# Shaping a minibinder against acylphosphatase

An arginine stood at the heart of this site on bacterial acylphosphatase, just where a glycine-rich loop ran into a helix. Facing it was a minibinder of 78 residues. Every complex described here was a computed model, and every binding outcome was a prediction drawn from those models, not a measurement.

The target: MMEEKTSPATGRIRKHVWYSGHVQGVGFRYTAHRLAQRYGVAGFVRNLRDGRVELVAEGQPSEVEAFLNAVSQAMAGYITHQETVCESPEGLTHFRIAY

The starting binder: SLEAFFERMAEEPDSVDDLDVPLIEFLIRDPEIGLSDAEALAKYREFQAAARRQGITRPDAAALRLMREVLRRPVRLQ

The two are predicted to dock like this:
């Protein structure tokens, strides 16, 4: 029942994703950042010390879903598992690489 | 230049694992190197695999020499 946390004022959603697999050292963060420019999403992507990649995307539902699908397709050969959580938007305005 | 890039990266001790965005962007945008997106990704992946094999963990002089060697080879695309 806590499927989507859409802001009533903007209609935006926030998806928080953790990717597992051979996801570090393969250009994951670069790929996600470039794709984010095409889909108009804000958020961040970073490497975690446990070997996962953490990604957050905020934006219109159709743009966020299209962006996440594009990331999964581009990196499909490297991802073995992912977890996704919907969160309330924080009002992010840019997509950045976090460290 | 590649040397100047690695000098900037070495000013704060960081892992070569953190170079993916800045190195790939440098390989695309440098006027003397100027790789396509796919070529830069392939070269970055080659560099990372070799760095792991050689135990190179910091963007130091050894990492620079390795990246130069990687760039001398033809790009391998799928």
């Amino acid at each position: 029942m806590m499927e989507e946390k859409t802001s009533p004022a903007t209609g935006r959603i926030r998806k928080h994703v953790w990717y597992s697999g051979h996801v570090q050292g393969v250009g994951f963060r670069y790929t996600a950042h470039r794709l984010a420019q095409r889909y108009g999403v804000a958020g961040f992507v970073r490497n975690l010390r446990d070997g996962r990649v953490e990604l957050v995307a905020e934006g219109q539902p159709s743009e966020v879903e299209a962006f996440l699908n594009a990331v999964s397709q581009a990196m499909a050969g490297y991802i073995t598992h992912q977890e996704t959580v919907c969160e309330s938007p924080e009002g992010l305005t840019h997509f950045r690489i976090a460290y | 230049s590649l040397e100047a890039f690695f000098e900037r990266m070495a000013e704060e001790p960081d892992s070569v694992d953190d170079l993916d965005v800045p190195l790939i962007e440098f390989l695309i945008r440098d006027p003397e190197i100027g790789l396509s997106d796919a070529e830069a990704l392939a070269k970055y992946r080659e560099f990372q695999a070799a760095a792991r094999r050689q135990g190179i963990t910091r963007p130091d002089a050894a990492a620079l020499r390795l990246m130069r060697e990687v760039l001398r080879r033809p790009v391998r695309l799928q």

That arginine was target Arg29, and the binder's second helix met it with Asp17, Asp18 and Asp20. Next door, target Tyr30 lay against binder Val21 and Ile24 and, from the third helix, Asp37 and Leu41. Binder Tyr44 and Arg45 reached the target's loop. Each round made one or more replacements in the best binder so far, called the parent.

## Around the target's Arg29 and Tyr30

Round 1 changed Asp20 to His and Asp37 to Leu. Asp20 had formed a salt bridge with target Arg29, and Asp37 a hydrogen bond with target Tyr30. The pair was predicted to diminish binding. No reliable complex emerged, perhaps because both acids were gone, though neither replacement could be blamed individually.

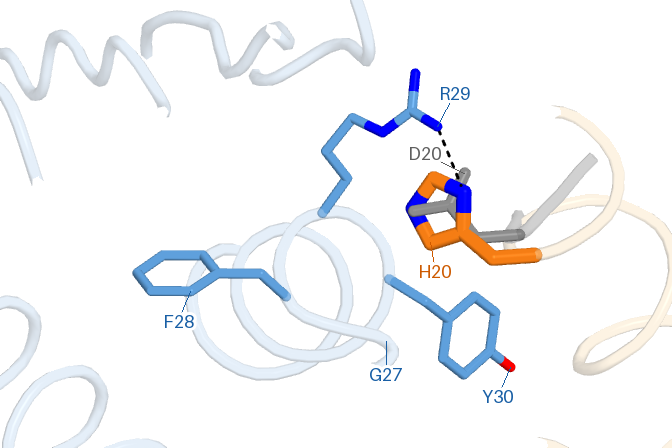
Binder Asp20 to His near target Arg29 and Tyr30, with the old side chain gray, the new one orange and target residues blue. Only one of the repeated predictions is pictured each time, with dashes for its possible hydrogen bonds; the discussion ignores those that don't recur across predictions.

Round 2 took Ile24 to Met, binder Arg29 to Gln and Tyr44 to Pro. Ile24 had rested on target Tyr30, the arginine had sat near the like charge of target Arg34, and Tyr44 had covered target Gly27. The predicted effect was negative, and the binder's position became uncertain. Proline may have disrupted the third helix, masking any relief from charge repulsion.

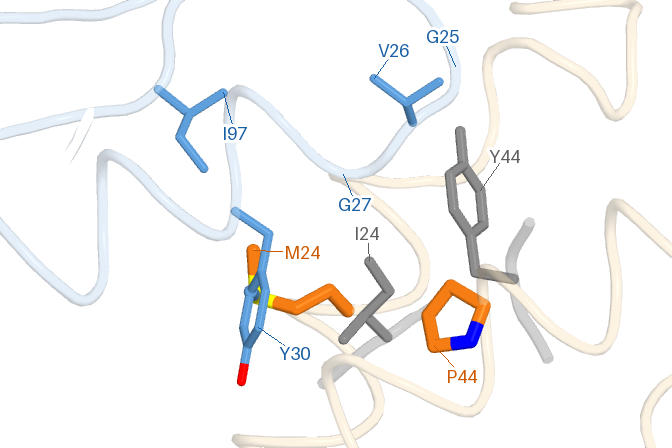
Binder Ile24 to Met and Tyr44 to Pro, with target Gly27 and Tyr30.

Round 3 combined Leu19 to Thr, Val21 to Lys and Gln48 to Lys. Val21 had nestled against target Tyr30 and Ile97, Gln48 had grazed target Gly25, and Leu19 had lacked a steady partner. Predicted binding diminished, with no dependable placement. A charge in valine's hydrophobic niche was one plausible cause.

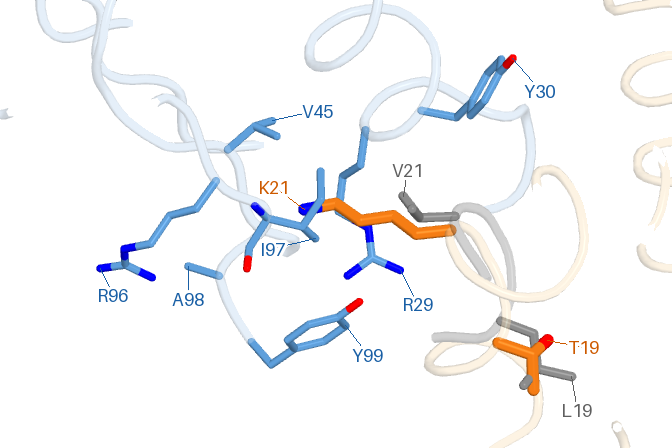
Binder Val21 to Lys and Leu19 to Thr, overlaid on the parent's pose by target Tyr30 and Ile97.

In round 4 came Asp18 to Leu, Asp20 to Leu and Arg52 to Ala. Both aspartates had been salt-bridged to target Arg29, while Arg52 had brushed target His22, Gln24 and Gly25. The predicted effect was negative. The model found no convincing arrangement, possibly because leucines could not balance the target arginine's charge.

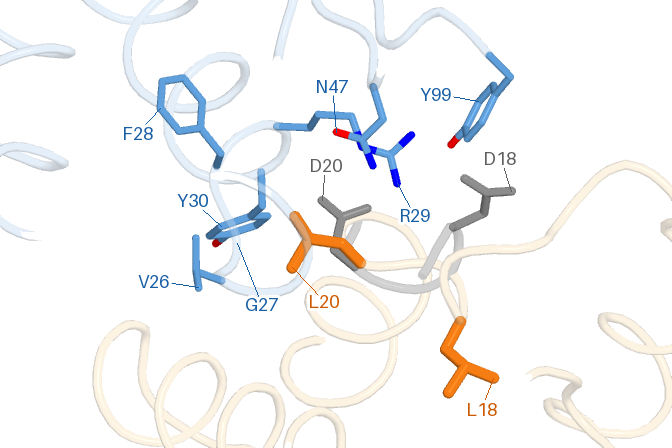
Binder Asp20 to Leu and Asp18 to Leu, overlaid on the parent's pose by target Arg29 and Tyr99.

Round 5 tried Val21 to Ile alone, where valine had touched target Tyr30 and Ile97. Predicted binding was essentially unchanged, so the parent stayed. Isoleucine kept the Ile97 contact but not the Tyr30 one, and binder Asp18 came off target Tyr99. The extra carbon seemed tolerated without adding anything.

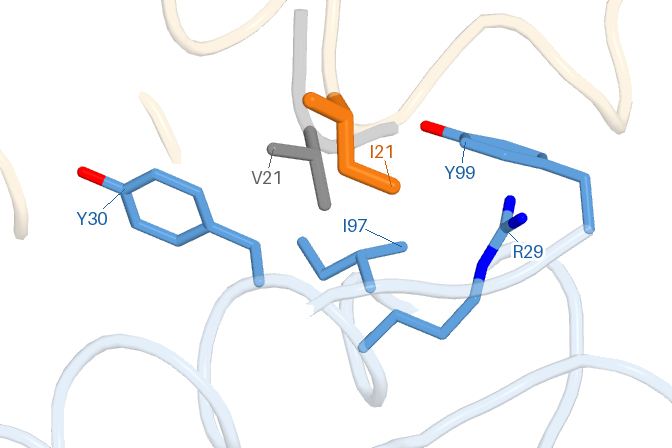
Binder Val21 to Ile among target Tyr30, Ile97 and Tyr99.

Round 6 brought Asp20 to Trp, Leu41 to Ile and Gln48 to His. The old residues had, respectively, paired with target Arg29, leaned on target Tyr30 and skimmed target Gly25. Together the replacements were predicted to diminish binding. The complex was poorly defined, and a bulky ring in place of the acid was a possible reason.

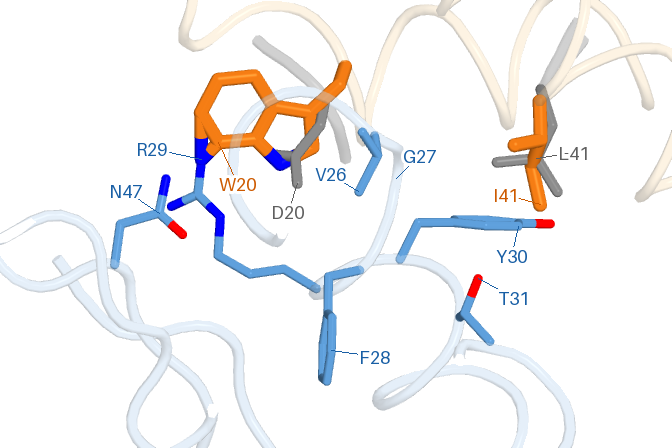
Binder Asp20 to Trp and Leu41 to Ile, with target Arg29 and Tyr30.

## The target's helix and the loop before it

Round 7 lengthened Asp37 to Glu. The aspartate had lain against target Tyr30 and hydrogen-bonded to it. This was predicted to boost binding, and the variant became the parent. Glu37 preserved both contacts and added a salt bridge to target Arg34, which its extra methylene probably brought within reach.

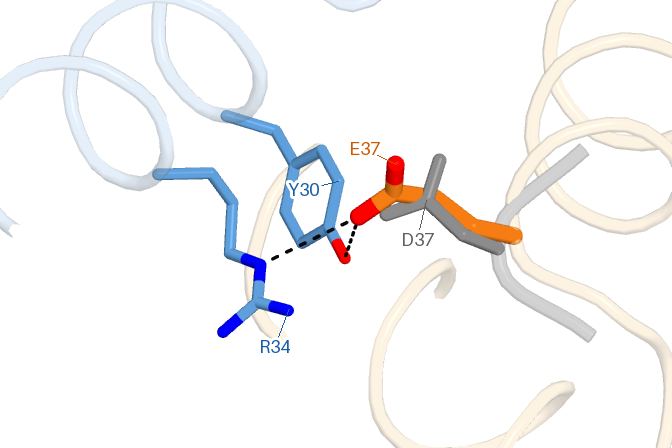
Binder Asp37 to Glu beside target Tyr30 and Arg34.

Round 8 changed only Asp20 to Met, at a salt bridge with target Arg29. The predicted effect was strongly negative, and the binder could not be placed reliably. This lone replacement suggested that a flexible hydrophobic chain could not stand in for the acid.

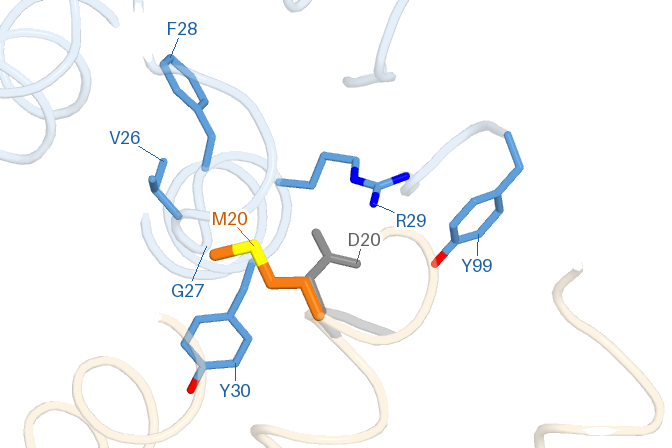
Binder Asp20 to Met, overlaid on the parent's pose by target Gly27 and Arg29.

Round 9 turned Arg45 to Lys. Arginine had pressed against target Val26 and Tyr78, hydrogen-bonding to the valine's backbone and to the tyrosine. Predicted binding diminished. Lysine still touched Val26 and bonded to Tyr78, but lost the backbone bond and the packing against the tyrosine. Arginine's broad, flat group of hydrogen-bond donors apparently offered more than charge.

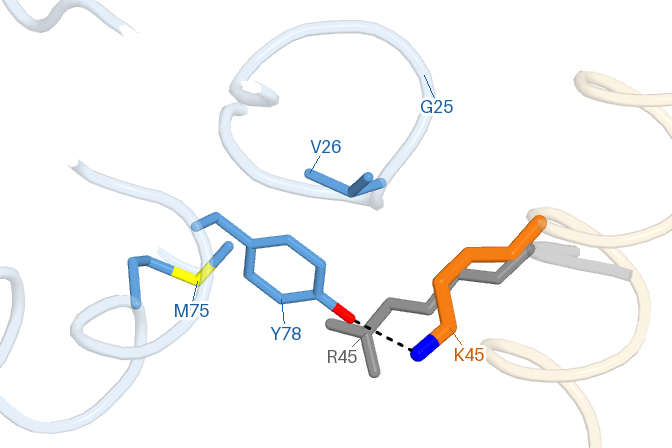
Binder Arg45 to Lys beside target Val26 and Tyr78.

Round 10 paired Glu12 to Ser with Asp20 to Glu. Glu12, in a binder loop, had made no lasting target contact, while Asp20 had held target Arg29. The pair was predicted to boost binding greatly, and both were carried forward.

Glu20 kept the salt bridge, settled against target Gly27 and hydrogen-bonded to the backbone of target Gly27, Phe28, Arg29 and Tyr30. Binder Asp18 gave up its own bridge to that arginine, and Ser12 found no partner. Backbone amides at the start of a helix often welcome an anion, and the longer acid seemed able to reach them. That made Glu20 the likelier contributor, although the two replacements were not tried separately.

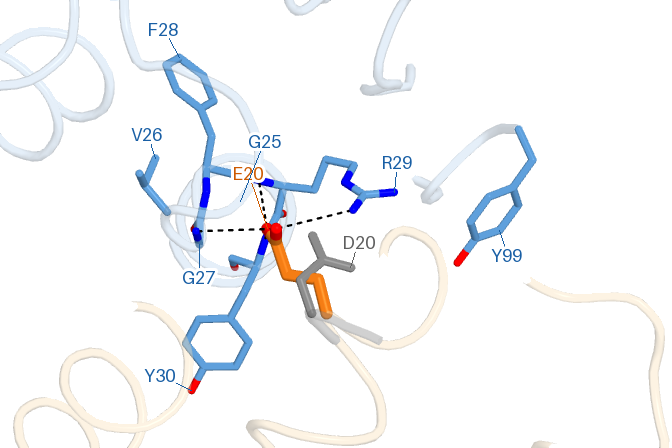
Binder Asp20 to Glu, with target Gly27, Phe28, Arg29 and Tyr30.

## The target's backbone at Gly27 and its surroundings

Round 11 switched Glu20 to Asn, altering the residue that had held both that backbone and target Arg29. The predicted effect was negative. Asparagine touched the arginine and hydrogen-bonded to target Tyr99, while binder Asp18 regained its salt bridge. The backbone bonds were gone, presumably because asparagine was short and uncharged.

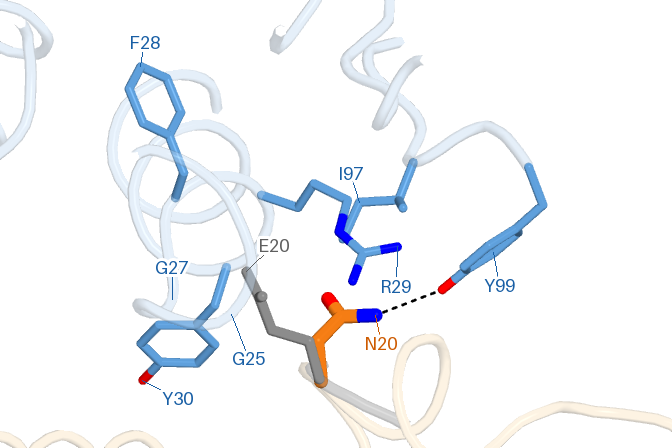
Binder Glu20 to Asn, with target Gly27, Arg29 and Tyr99.

Round 12 joined Asp18 to Leu with Glu37 to Trp. Asp18 had rested on target Tyr99, and Glu37 had bonded to target Tyr30 and Arg34. These replacements were predicted to diminish binding sharply. Leu18 hardly reached the target, whereas Trp37 spread across target Tyr30, Thr31, Arg34 and Leu35. Wider contact apparently did not repay the lost polar bonds, though Leu18 may have shared the cost.

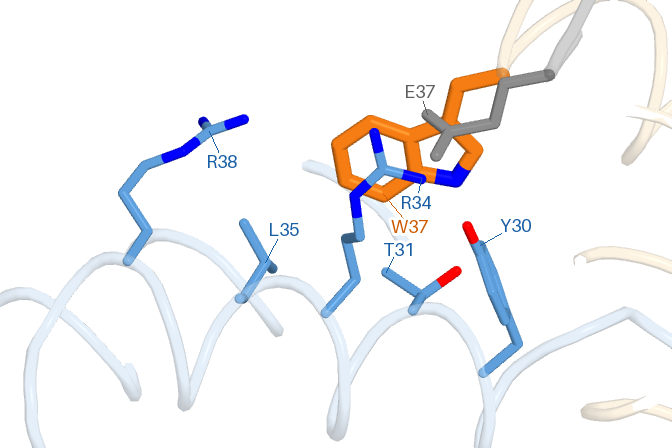
Binder Glu37 to Trp beside target Tyr30, Thr31, Arg34 and Leu35.

Round 13 took Glu20 to Val and Arg52 to Gln. Glu20 had engaged target Arg29 and the nearby backbone, while Arg52 had no steady contact in this parent. The predicted effect was strongly negative. Valine merely lay against Arg29, Gln52 stayed unengaged, and binder Tyr44 lost contact with target Gly25 and Val26. Losing the acid may have loosened the neighboring interface too.

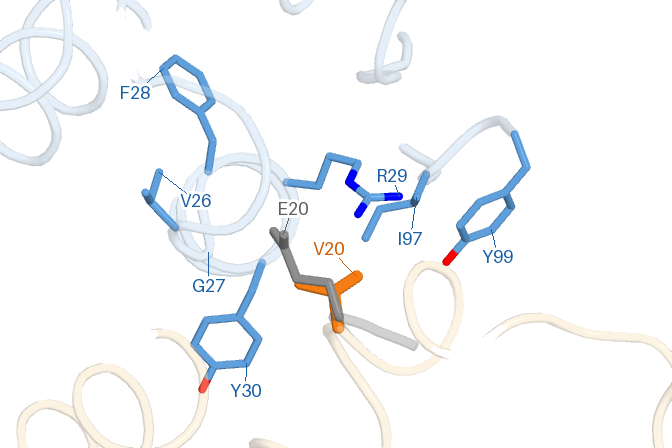
Binder Glu20 to Val, with target Val26, Gly27 and Arg29.

Round 14 changed Glu20 to Leu by itself, at the same backbone bonds and salt bridge. Predicted binding diminished greatly, and no trustworthy complex remained. Leucine was close to glutamate in size, so the missing carboxylate was the probable explanation.

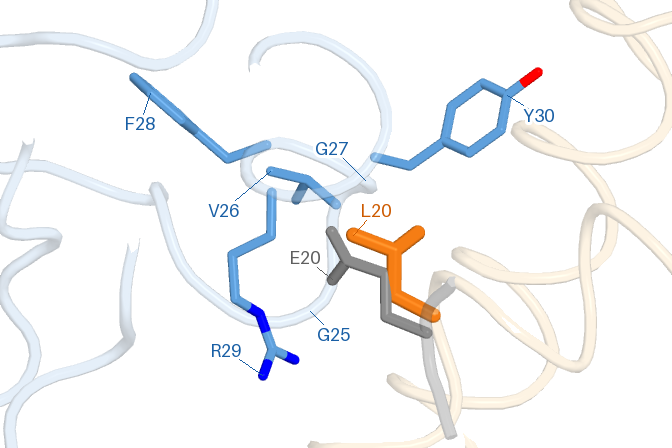
Binder Glu20 to Leu, overlaid on the parent's pose by target Gly27 through Tyr30.

Round 15 combined Asp18 to Leu with Glu20 to Asp. The former had touched target Tyr99, the latter target Arg29 and the backbone around it. The predicted effect was negative. Leu18 had no consistent partner, and Asp20 retained the salt bridge without the backbone bonds. This suggested that reach mattered as well as charge, although Leu18 complicated the comparison.

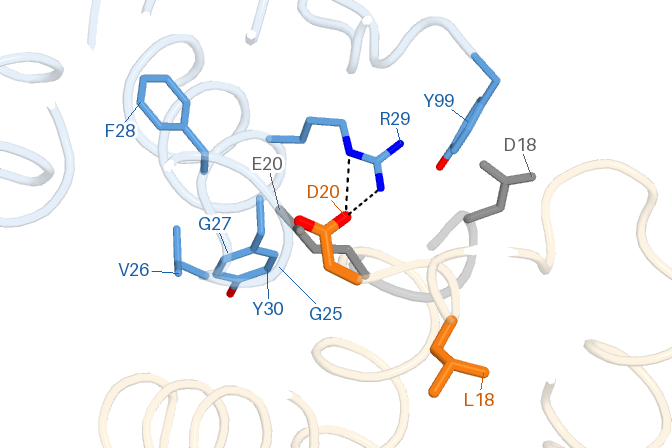
Binder Glu20 to Asp and Asp18 to Leu, with target Arg29 and Tyr99.

## The Tyr30 patch and the edges of the site

Round 16 introduced Val21 to Asn, Ile24 to Val and Glu37 to Phe. All three old residues had touched target Tyr30, with Val21 also meeting target Ile97 and Glu37 bridging to target Arg34. The set was predicted to diminish binding severely. The binder had no well-defined position, perhaps because hydrophobic fit and polar bonds were disturbed together.

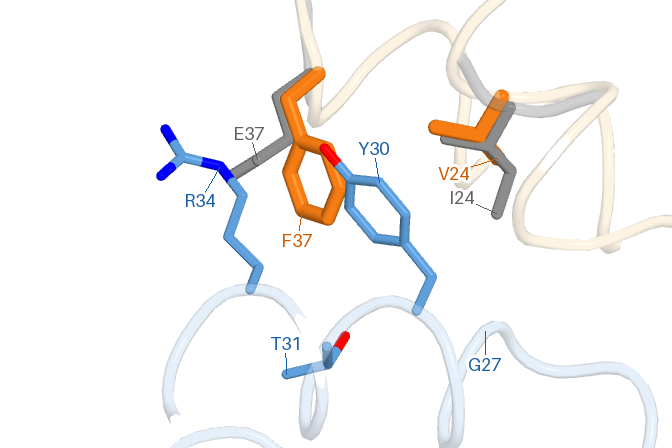
Binder Glu37 to Phe and Ile24 to Val, overlaid on the parent's pose by target Tyr30 and Arg34.

Round 17 exchanged a residue with no lasting target contact, Arg52 to Lys. The predicted effect was roughly neutral, and the parent was retained. Lysine was equally unengaged, though binder Val21 gained a contact with target Arg29. Swapping like charges at the rim probably disturbed little.

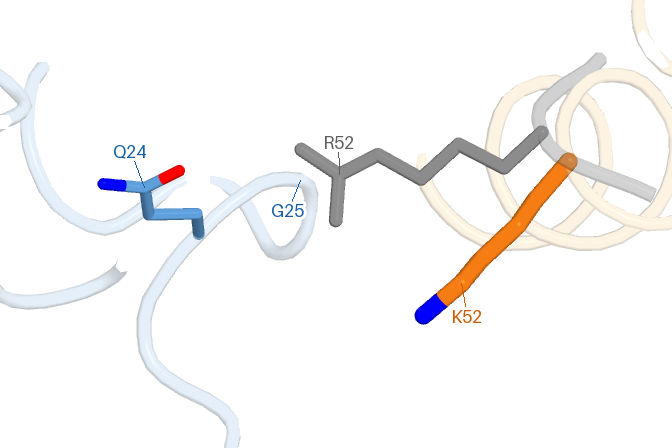
Binder Arg52 to Lys near target Gln24 and Gly25.

Round 18 changed Met9 to Asn in the first helix, binder Arg29 to Ser in the second, and Ile33 to Val in a loop. None had touched the target steadily in this parent. The predicted effect was positive, and all three were kept. The new residues made no steady target contact either, but binder Asp18 gained a backbone hydrogen bond with target Tyr99, and binder Glu25 met target Tyr30. The binder may have settled differently, but the contacts did not reveal how or through which replacement.

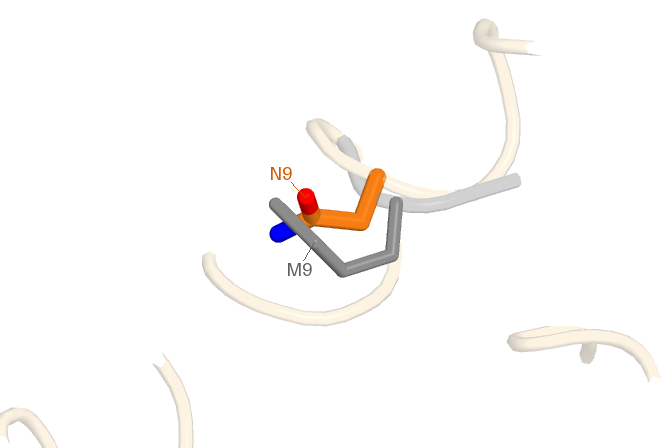
Binder Met9 to Asn, with no target residue near enough to be drawn.

Round 19 took Asp17 to Met and Leu41 to Glu. Asp17 had made a backbone hydrogen bond and a salt bridge with target Arg29, plus a hydrogen bond with target Asn47. Leu41 had only grazed target Val26, Gly27, Tyr30 and Thr31. Predicted binding diminished steeply, leaving no credible placement. The cause could have been the lost acid, the new charge close to the target's surface, or both.

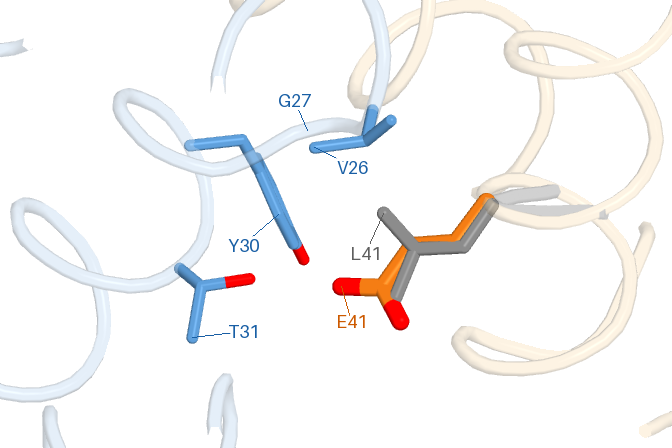
Binder Leu41 to Glu, overlaid on the parent's pose by target Val26, Gly27, Tyr30 and Thr31.

## The whole interface

The best design came from round 18. It carried Met9 to Asn, Glu12 to Ser, Asp20 to Glu, binder Arg29 to Ser, Ile33 to Val and Asp37 to Glu. Together these were predicted to boost binding far beyond the start, and the interface was modeled with confidence.

The final binder: SLEAFFERNAESPDSVDDLEVPLIEFLISDPEVGLSEAEALAKYREFQAAARRQGITRPDAAALRLMREVLRRPVRLQ

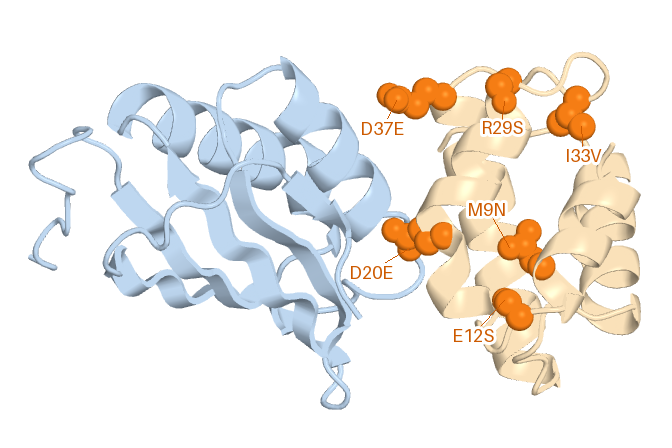
The final complex, with the target pale blue, the binder pale orange and side chains that differ from the start as orange spheres.

Above all, the predictions favored acids with enough reach. Glutamate at binder position 20 engaged both target Arg29 and the backbone from Gly27 to Tyr30, and every variant with a shorter or uncharged residue in its place fared worse. Glutamate at binder position 37 linked target Tyr30 and Arg34. At binder position 45, arginine was preferred over lysine against target Val26 and Tyr78.

Other binder positions were less cleanly tested. The favored design kept Asp17 by target Arg29 and Asn47, Asp18 on target Tyr99, the aliphatic Val21 and Ile24 on target Tyr30, and Tyr44 across the target's loop. Binder Gln48 and Arg52 lined the rim at target Gly25 and Gln24, although lysine had served about as well at position 52.

The predictions argued most clearly against trading the interface acids for hydrophobic bulk. More tentatively, since these came only in combination, they disfavored a polar or charged residue at binder position 21, an acid at 41 and a proline at 44.